Engineer: The target is a LysM peptidoglycan-binding domain-containing protein from Oscillatoriales: MTQTYIVKKGETLADIAEMFYGTRNWKPIYDANRNVIGPNPNAIVPDRQLLIPDLYTVQTGDTLARIAKSYYGNPYDWPRIYKANRDLIGNDPKKIIPGQLLVIPG

The starting nanobody, numbered sequentially rather than by an antibody scheme, is: QVQLQESGGGLVQAGGSLRLSCAASGSSISDLVVGWYRQAPGKQREFVAISKDDRTLYAGSVKGRFTISRDNAKNTVYLQMNSLEPEDTAVYYCNVREGNFGYWGQGTQVTVSA

Co-folded model of the target and the binder:
């Protein structure tokens, strides 16, 4: 489920990511809002509404395919989730852990 | 590993106030991102308030009316809700993030009557 957020004066995408994700991983926010932000991720404008990709908490029994089916209606879209969370998940897309926070690209 | 228990929800008339509490156990929340989210029937879950260290973030619809706070000695997060409106009716969820892991409470129902 994608959240929305209205940019405050002086905020960067990294500041917003830190509050929503607990890390400064701003790229998923930029990618979801490329049309509104334009080619420079540092050029965000106050009072603009941004789509904030959801931060999904992995449940017992989840696979990336089941999560993709839930968010996209298509389990074969799981590589989008894997690519966005590659550093966290590592080399094996089957190794997700309950409680783990995954960014779900928009 | 972190367990969360919300309380303080209920029925209140428009213009009224409620204070939600979220007691955490299993780990200290003092250095963690803590927050309140809400979900009304038929709507997407939305953030309400998020706190980390001395920074806070509020949804525009609640700014000036709601205040997130925490008592690290009691390992508890609060949401003070003033000037409540029927549009604030929702299940309110406490959320804590520790590293790459997130934890949610069961939710507490807030109902604001006209």
């Amino acid at each position: 489920m994608t959240q929305t957020y209205i940019v405050k004066k002086g905020e960067t995408l990294a500041d917003i990511a830190e509050m929503f994700y607990g890390t400064r991983n701003w790229k998923p926010i930029y990618d979801a809002n490329r049309n509104v932000i334009g080619p420079n991720p540092n050029a965000i404008v106050p009072d603009r509404q941004l789509l904030i990709p959801d931060l999904y908490t992995v449940q017992t029994g989840d696979t990336l395919a089941r999560i993709a089916k839930s968010y996209y209606g298509n389990p074969y879209d799981w590589p989008r989730i894997y690519k966005a969370n590659r550093d966290l998940i590592g080399n094996d897309p089957k190794k997700i852990i309950p409680g783990q926070l995954l960014v779900i690209p928009g | 590993q972190v367990q969360l228990q919300e309380s303080g929800g209920g029925l209140v008339q428009a213009g009224g106030s409620l204070r939600l509490s979220c007691a955490a156990s299993g780990s200290s929340i003092s250095d963690l991102v803590v927050g309140w989210y809400r979900q009304a029937p038929g709507k997407q879950r939305e953030f309400v308030a998020i706190s980390k260290d001395d920074r806070t973030l509020y949804a525009g619809s609640v700014k000036g009316r709601f205040t997130i706070s925490r008592d690290n000695a009691k390992n508890t997060v609060y949401l003070q809700m003033n000037s409540l409106e029927p549009e604030d009716t929702a299940v309110y969820y406490c959320n804590v993030r520790e590293g790459n892991f997130g934890y949610w409470g069961q939710g507490t129902q807030v109902t604001v009557s006209a």

Where is the site?

Analyst: It spans the target's helical Glu18, Met19, Phe20 and Tyr21, strand residues including Tyr5, Leu55 and Gly99 to Leu101, and nearby loops. All structures and binding outcomes here are computed, with no measurements behind them.

Engineer: What does leucine 57 to methionine do, in the binder's CDR2?

Analyst: The starting design has no reliable pose, so the leucine's contacts are unknown. This candidate is predicted to bind more tightly and becomes the current lead. Met57 rests against the target's Tyr5, Ile16, Met19 and Phe20, a hydrophobic patch that its shape may fit better than leucine's.

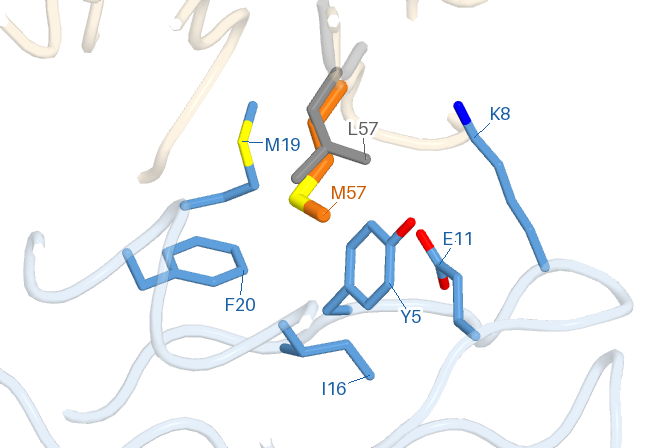
Leucine 57 to methionine, with the old side chain gray, the new one orange, and target residues including Tyr5, Met19 and Phe20 blue. The close-ups each come from a single predicted structure, whose polar contacts are dashed; the text follows the consensus of the predictions, so the two can differ.

Engineer: How about isoleucine 50 to tyrosine in CDR2, with glycine 102 to leucine in CDR3?

Analyst: Ile50 lies against target Met19 and Phe20, while Gly102 hydrogen-bonds to target Gly99, backbone to backbone. The modelled interaction gets much weaker, and no dependable pose remains. Either larger side chain could crowd the interface.

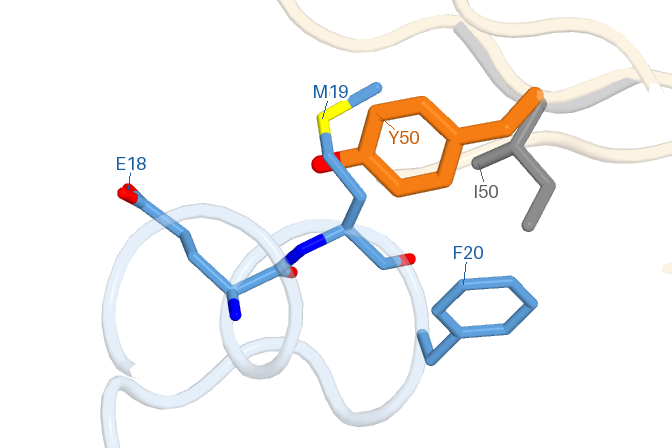
Isoleucine 50 to tyrosine, overlaid on the earlier pose beside target Glu18, Met19 and Phe20.

Engineer: And valine 33 to tyrosine in CDR1, with glycine 99 to serine in CDR3?

Analyst: Val33 grazes target Met19 and Gly22, and the binder's Gly99 grazes target Leu101. The pair is predicted to strengthen binding, and both changes are kept. Tyr33 covers target Glu18, Met19 and Gly22 and hydrogen-bonds to the Glu18 backbone, while binder Arg97 gains a hydrogen bond to the Met19 backbone. Ser99 makes no lasting contact, though its contribution cannot be separated from the tyrosine's.

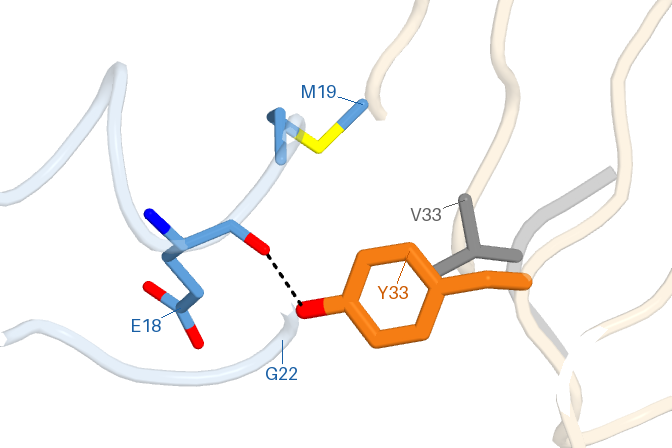
Valine 33 to tyrosine, with target Glu18, Met19 and Gly22.

Engineer: What about methionine 57 to isoleucine, with arginine 97 to valine and asparagine 100 to tryptophan in CDR3?

Analyst: Met57 occupies the hydrophobic patch. Arg97 hydrogen-bonds to the target backbone at Met19 and Phe20 and leans on its Leu55 and Leu101. Asn100 touches target Leu88 and pairs backbones with Leu101. This candidate is far less likely to bind, by the model, and cannot be placed reliably. Lost arginine bonds or tryptophan's bulk might be responsible.

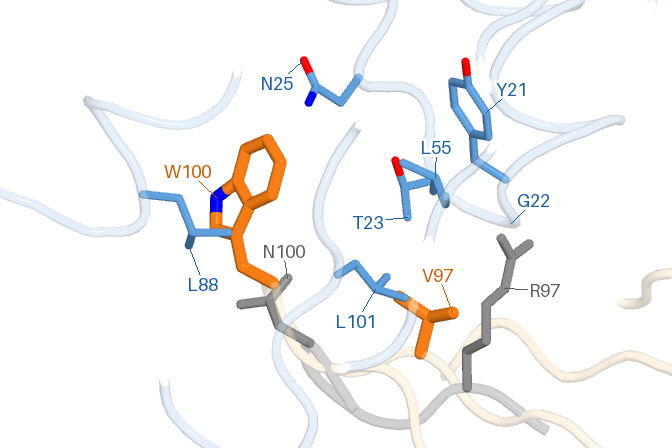
Arginine 97 to valine and asparagine 100 to tryptophan, with target Tyr21, Leu55, Leu88 and Leu101.

Engineer: Take serine 51 to asparagine, arginine 97 to tyrosine and glycine 102 to asparagine.

Analyst: Ser51, in CDR2, brushes target Met19, Arg97 links the target's helix and strands, and Gly102 bonds to target Gly99. Predicted binding is much weaker. With no settled pose, contacts cannot show which change matters.

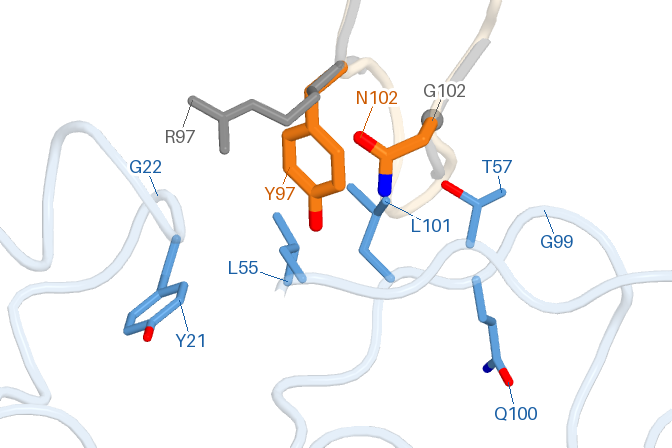
Arginine 97 to tyrosine and glycine 102 to asparagine, overlaid on the earlier pose near target Tyr21, Leu55, Gly99 and Leu101.

Engineer: Within CDR2, what of lysine 52 to serine, threonine 56 to glycine and tyrosine 58 to methionine?

Analyst: Lys52 rests on target Met19, Thr56's backbone hydrogen-bonds to target Lys8, and Tyr58 skims target Tyr5. These changes are predicted to weaken binding greatly, leaving the pose uncertain. Smaller residues may lose packing and loosen the loop.

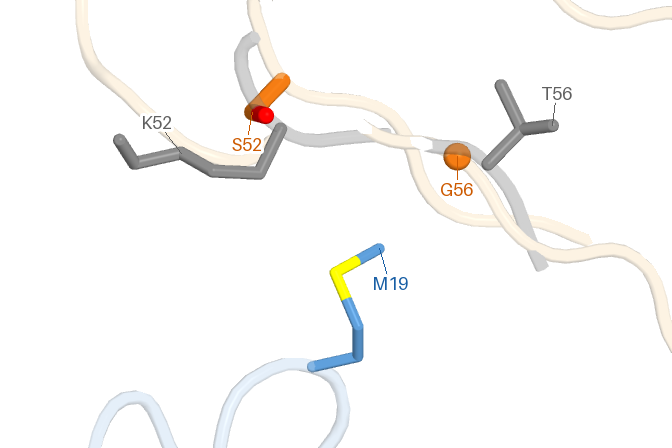
Threonine 56 to glycine and lysine 52 to serine, overlaid on the earlier pose beside target Met19.

Engineer: And methionine 57 to isoleucine alone?

Analyst: Met57 contacts target Tyr5, Ile16, Met19 and Phe20. The modelled interaction gets stronger, making this the current lead. Ile57 keeps those partners except Ile16, so added contact is not the explanation. Its branched, less flexible side chain may cost less to hold in place.

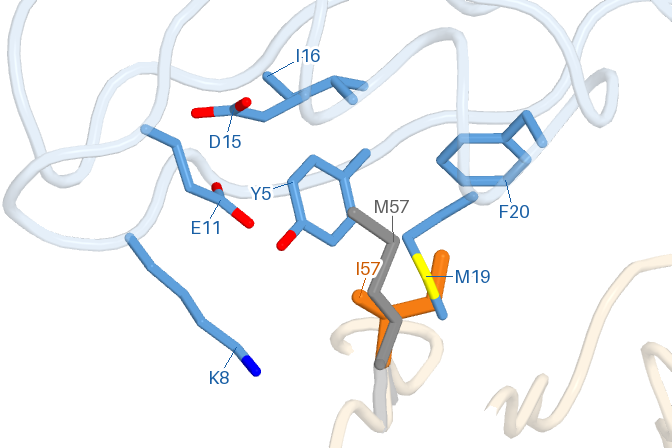
Methionine 57 to isoleucine, with target Tyr5, Ile16, Met19 and Phe20.

Engineer: What does threonine 56 to asparagine do?

Analyst: Thr56 bonds to target Lys8 through its backbone. Predicted binding is essentially unchanged, and the current lead keeps threonine. Asn56 makes the same bond, probably because that bond does not use the binder's side chain.

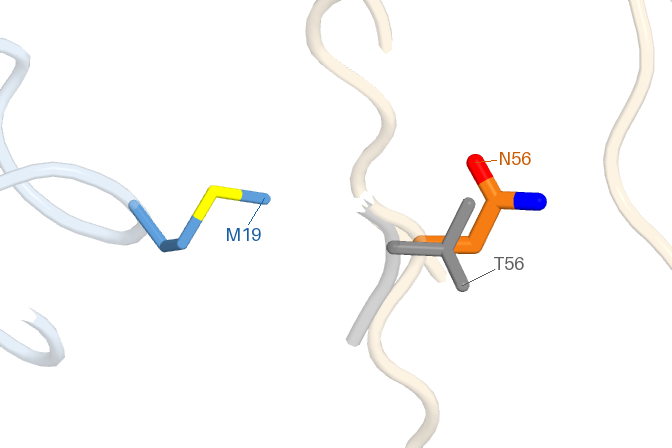
Threonine 56 to asparagine, with target Met19.

Engineer: Consider tyrosine 33 to valine, isoleucine 57 to asparagine and asparagine 100 to glycine.

Analyst: Tyr33 holds the target helix, Ile57 the hydrophobic patch, and Asn100 target Leu88 and Leu101. By the model, binding is far less likely, with no trustworthy pose. The changes plausibly undermine several anchors at once, including by putting a polar amide on a greasy surface.

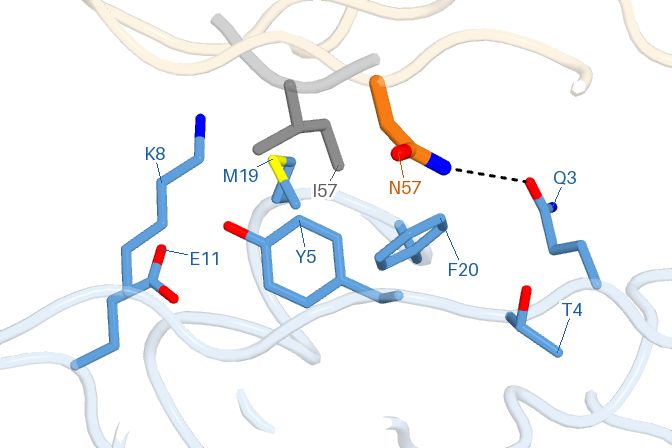
Isoleucine 57 to asparagine, with target Tyr5, Met19 and Phe20.

Engineer: How about tyrosine 33 to arginine with threonine 56 to asparagine?

Analyst: Tyr33 covers target Glu18, Met19 and Gly22, and Thr56 bonds to target Lys8. This candidate is predicted to bind much more weakly. Arg33 hydrogen-bonds to the target backbone at Met19 and Phe20, while Asn56 only brushes Lys8. Binder Arg97 gains contact with target Tyr21 but loses its Met19 bond, so the arginines may compete. Target Glu18 also loses its salt bridge to binder Arg55 and sits near the binder's like-charged Asp53.

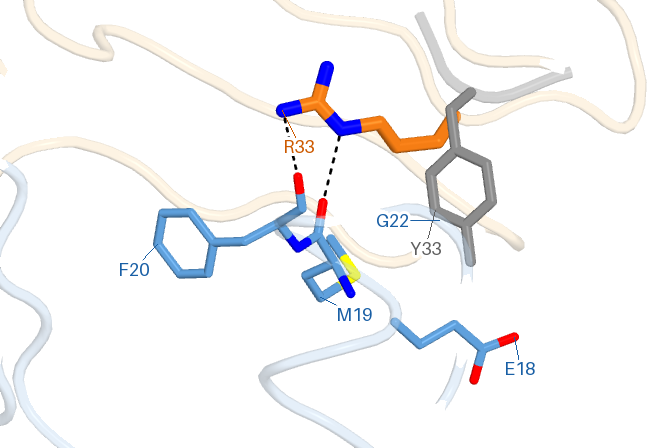
Tyrosine 33 to arginine, with target Glu18, Met19, Phe20 and Gly22.

Engineer: And serine 51 to valine?

Analyst: Ser51 has only a glancing contact with target Met19. The modelled interaction gets far weaker, and the pose becomes unreliable. So slight a contact does not explain that loss.

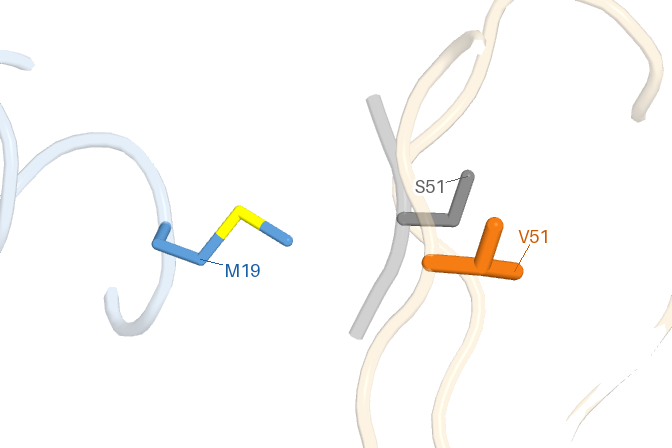
Serine 51 to valine, with target Met19.

Engineer: What about tyrosine 33 to arginine, serine 51 to valine and arginine 97 to tyrosine?

Analyst: Tyr33 bonds to the target backbone at Glu18, Arg97 does so at Met19 and Phe20, and Ser51 brushes Met19. This candidate is predicted to bind much more tightly and becomes the current lead. Arg33 takes over the Met19 and Phe20 bonds, Tyr97 lies against target Tyr21, Leu55 and Leu101, and Val51 still just grazes Met19. Binder Lys52 gains a salt bridge to target Glu18.

Each change also appears in a losing candidate, so context matters. Possibly a single arginine now serves the helix backbone without competition, while tyrosine suits the neighbouring hydrophobic surface.

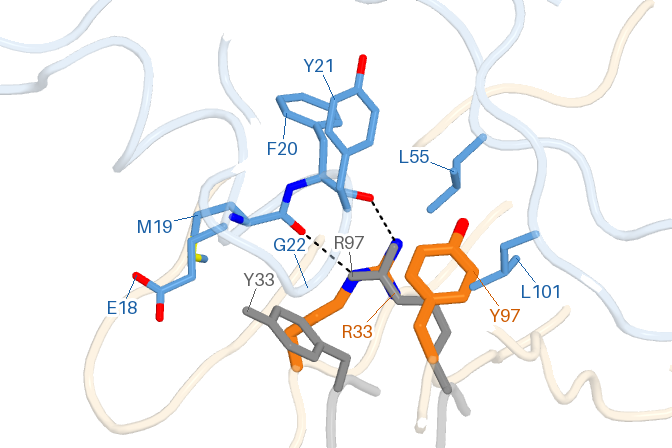
Arginine 97 to tyrosine and tyrosine 33 to arginine, with target Met19, Phe20, Tyr21, Leu55 and Leu101.

Engineer: What does lysine 52 to tyrosine do?

Analyst: Lys52 touches target Glu18 and Met19 and pairs with the glutamate's charge. The change is predicted to weaken binding sharply. Tyr52 keeps the packing but cannot form the salt bridge, a likely cause. Binder Thr56 also loses its bond to target Lys8, though binder Phe47 picks up target Gln3.

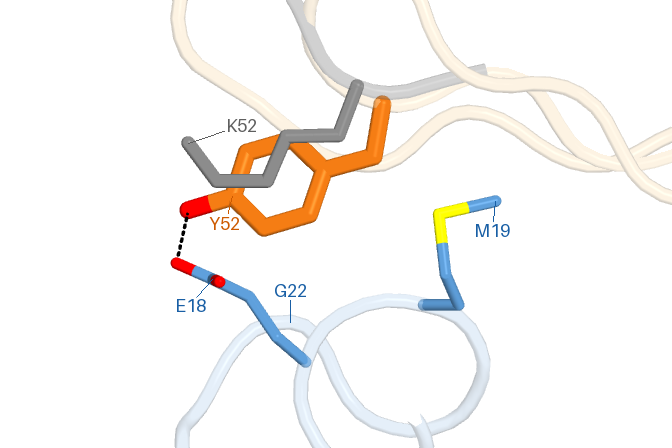
Lysine 52 to tyrosine, with target Glu18, Met19 and Gly22.

Engineer: Take arginine 55 to isoleucine, isoleucine 57 to serine and glycine 102 to glutamine.

Analyst: Arg55 forms a salt bridge with target Glu18 and touches Met19, Ile57 covers the hydrophobic patch, and Gly102 bonds to target Gly99. The model makes binding far less likely and offers no firm pose. Lost charge, lost hydrophobic contact and added bulk could each contribute.

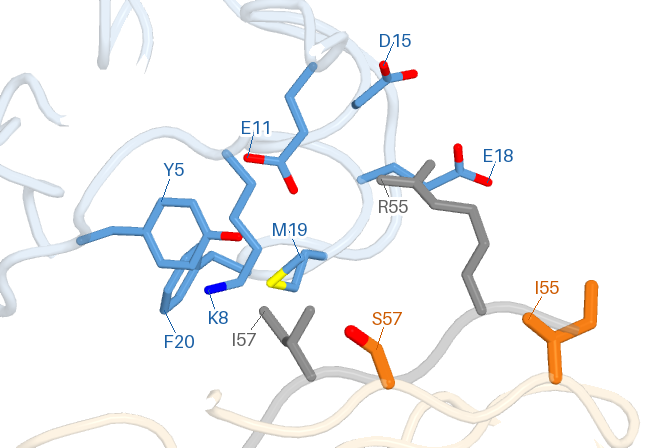
Isoleucine 57 to serine and arginine 55 to isoleucine, with target Tyr5, Glu18, Met19 and Phe20.

Engineer: And phenylalanine 101 to tyrosine, in CDR3?

Analyst: Phe101 sits against target Ile97, Gly99 and Gln100. This candidate is predicted to bind more weakly. Tyr101 keeps the latter two but loses Ile97, while binder Arg55 gains contact with target Asp15. The hydroxyl may draw the ring away from the nonpolar isoleucine.

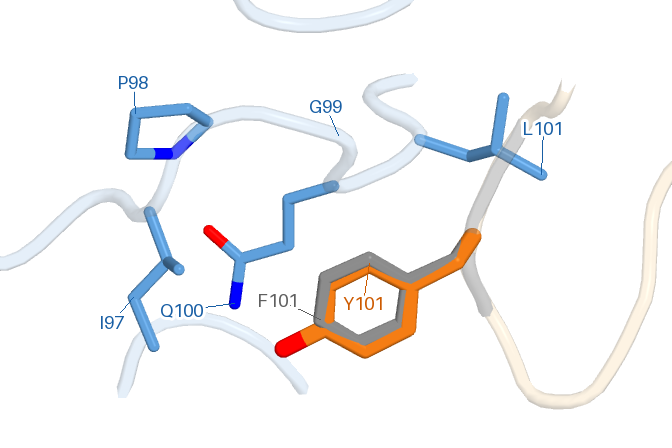
Phenylalanine 101 to tyrosine, with target Ile97, Gly99 and Gln100.

Engineer: How about arginine 33 to valine?

Analyst: Arg33 hydrogen-bonds to the target backbone at Met19 and Phe20. The modelled interaction gets much weaker, without a credible pose. Valine's side chain cannot donate hydrogen bonds, and with tyrosine at binder position 97, that backbone probably goes unpartnered.

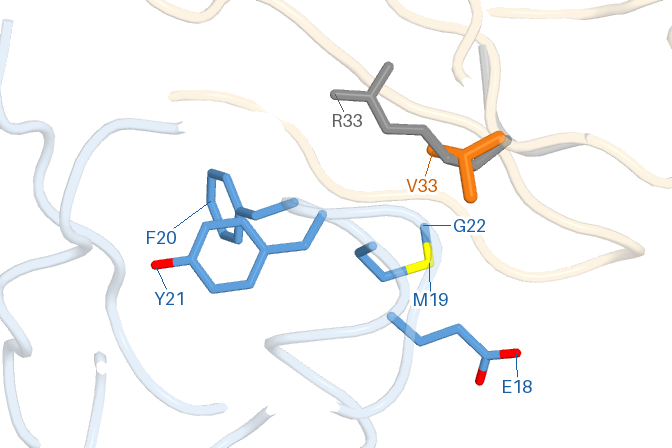
Arginine 33 to valine, overlaid on the earlier pose beside target Glu18 through Gly22.

Engineer: What about glycine 102 to glutamine alone?

Analyst: Gly102 pairs backbones with target Gly99. Predicted binding is far weaker. Gln102 touches target Leu101 but loses that bond. Binder Phe101 leaves target Ile97, binder Trp104 loses its hydrogen bond to target Thr57, and binder Arg55 switches its salt bridge from target Glu18 to Glu11. The added bulk seems to shift the interface.

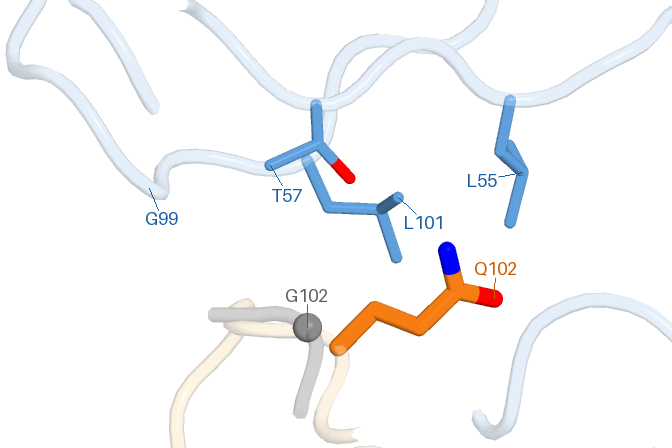
Glycine 102 to glutamine, with target Leu55, Thr57, Gly99 and Leu101.

Engineer: And tyrosine 97 to arginine with glycine 102 to alanine?

Analyst: Tyr97 rests on target Tyr21, Leu55 and Leu101, and Gly102 bonds to target Gly99. Together these changes are predicted to weaken binding greatly. Ala102 keeps the bond and touches Leu101. Arg97 loses Leu55 but bonds to the target's Phe20 backbone and forms a salt bridge with its Asp54. Binder Lys52 loses its bridge to target Glu18. Competition with binder Arg33 is plausible, though alanine may also contribute.

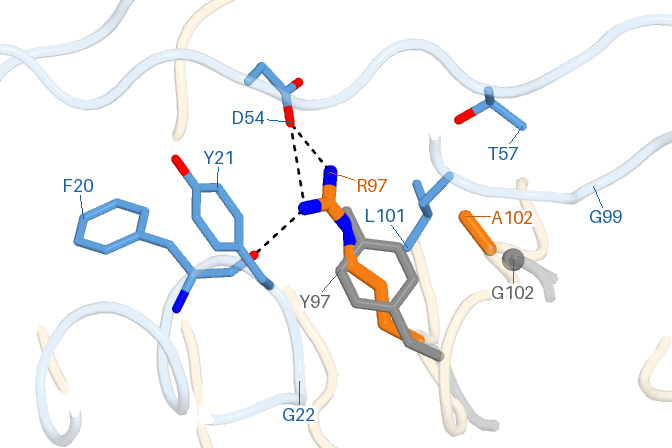
Tyrosine 97 to arginine and glycine 102 to alanine, with target Phe20, Tyr21, Asp54, Gly99 and Leu101.

Engineer: Which design comes out best?

Analyst: The one carrying Arg33, Val51, Ile57, Tyr97 and Ser99. It has a confidently modelled interface and is predicted to bind far more tightly than the start: QVQLQESGGGLVQAGGSLRLSCAASGSSISDLRVGWYRQAPGKQREFVAIVKDDRTIYAGSVKGRFTISRDNAKNTVYLQMNSLEPEDTAVYYCNVYESNFGYWGQGTQVTVSA

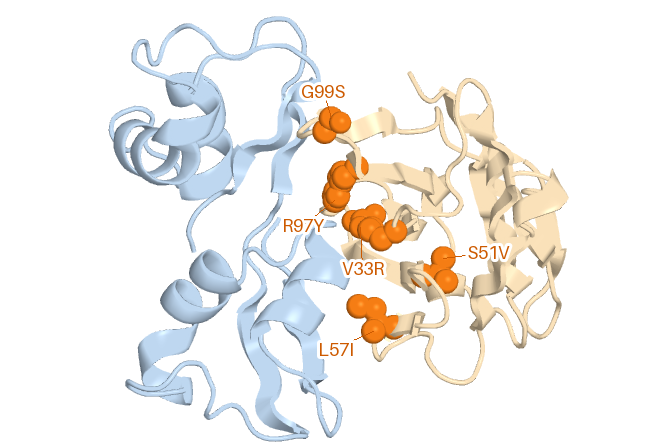
The whole final complex, with the target pale blue, the binder pale orange, and side chains that differ from the start as orange spheres.

Engineer: What does this target want from a binder?

Analyst: The predictions favor hydrophobic cover for the target's Tyr5, Met19 and Phe20, supplied by binder Phe47, Ile50 and Ile57, and positive charges at binder positions 52 and 55 facing target Glu18. They favor one arginine bonding to the target backbone at Met19 and Phe20, best placed at binder position 33 alongside Tyr97 and Val51. In CDR3, they favor backbone pairing through Asn100 and Gly102, with a nonpolar phenylalanine between them.

They argue against bulk at binder position 102, tyrosine at 52 or 101, and introducing Val51 alone. Polar residues at 57 and arginines at both 33 and 97 also look unfavorable, although that evidence comes only from combined changes.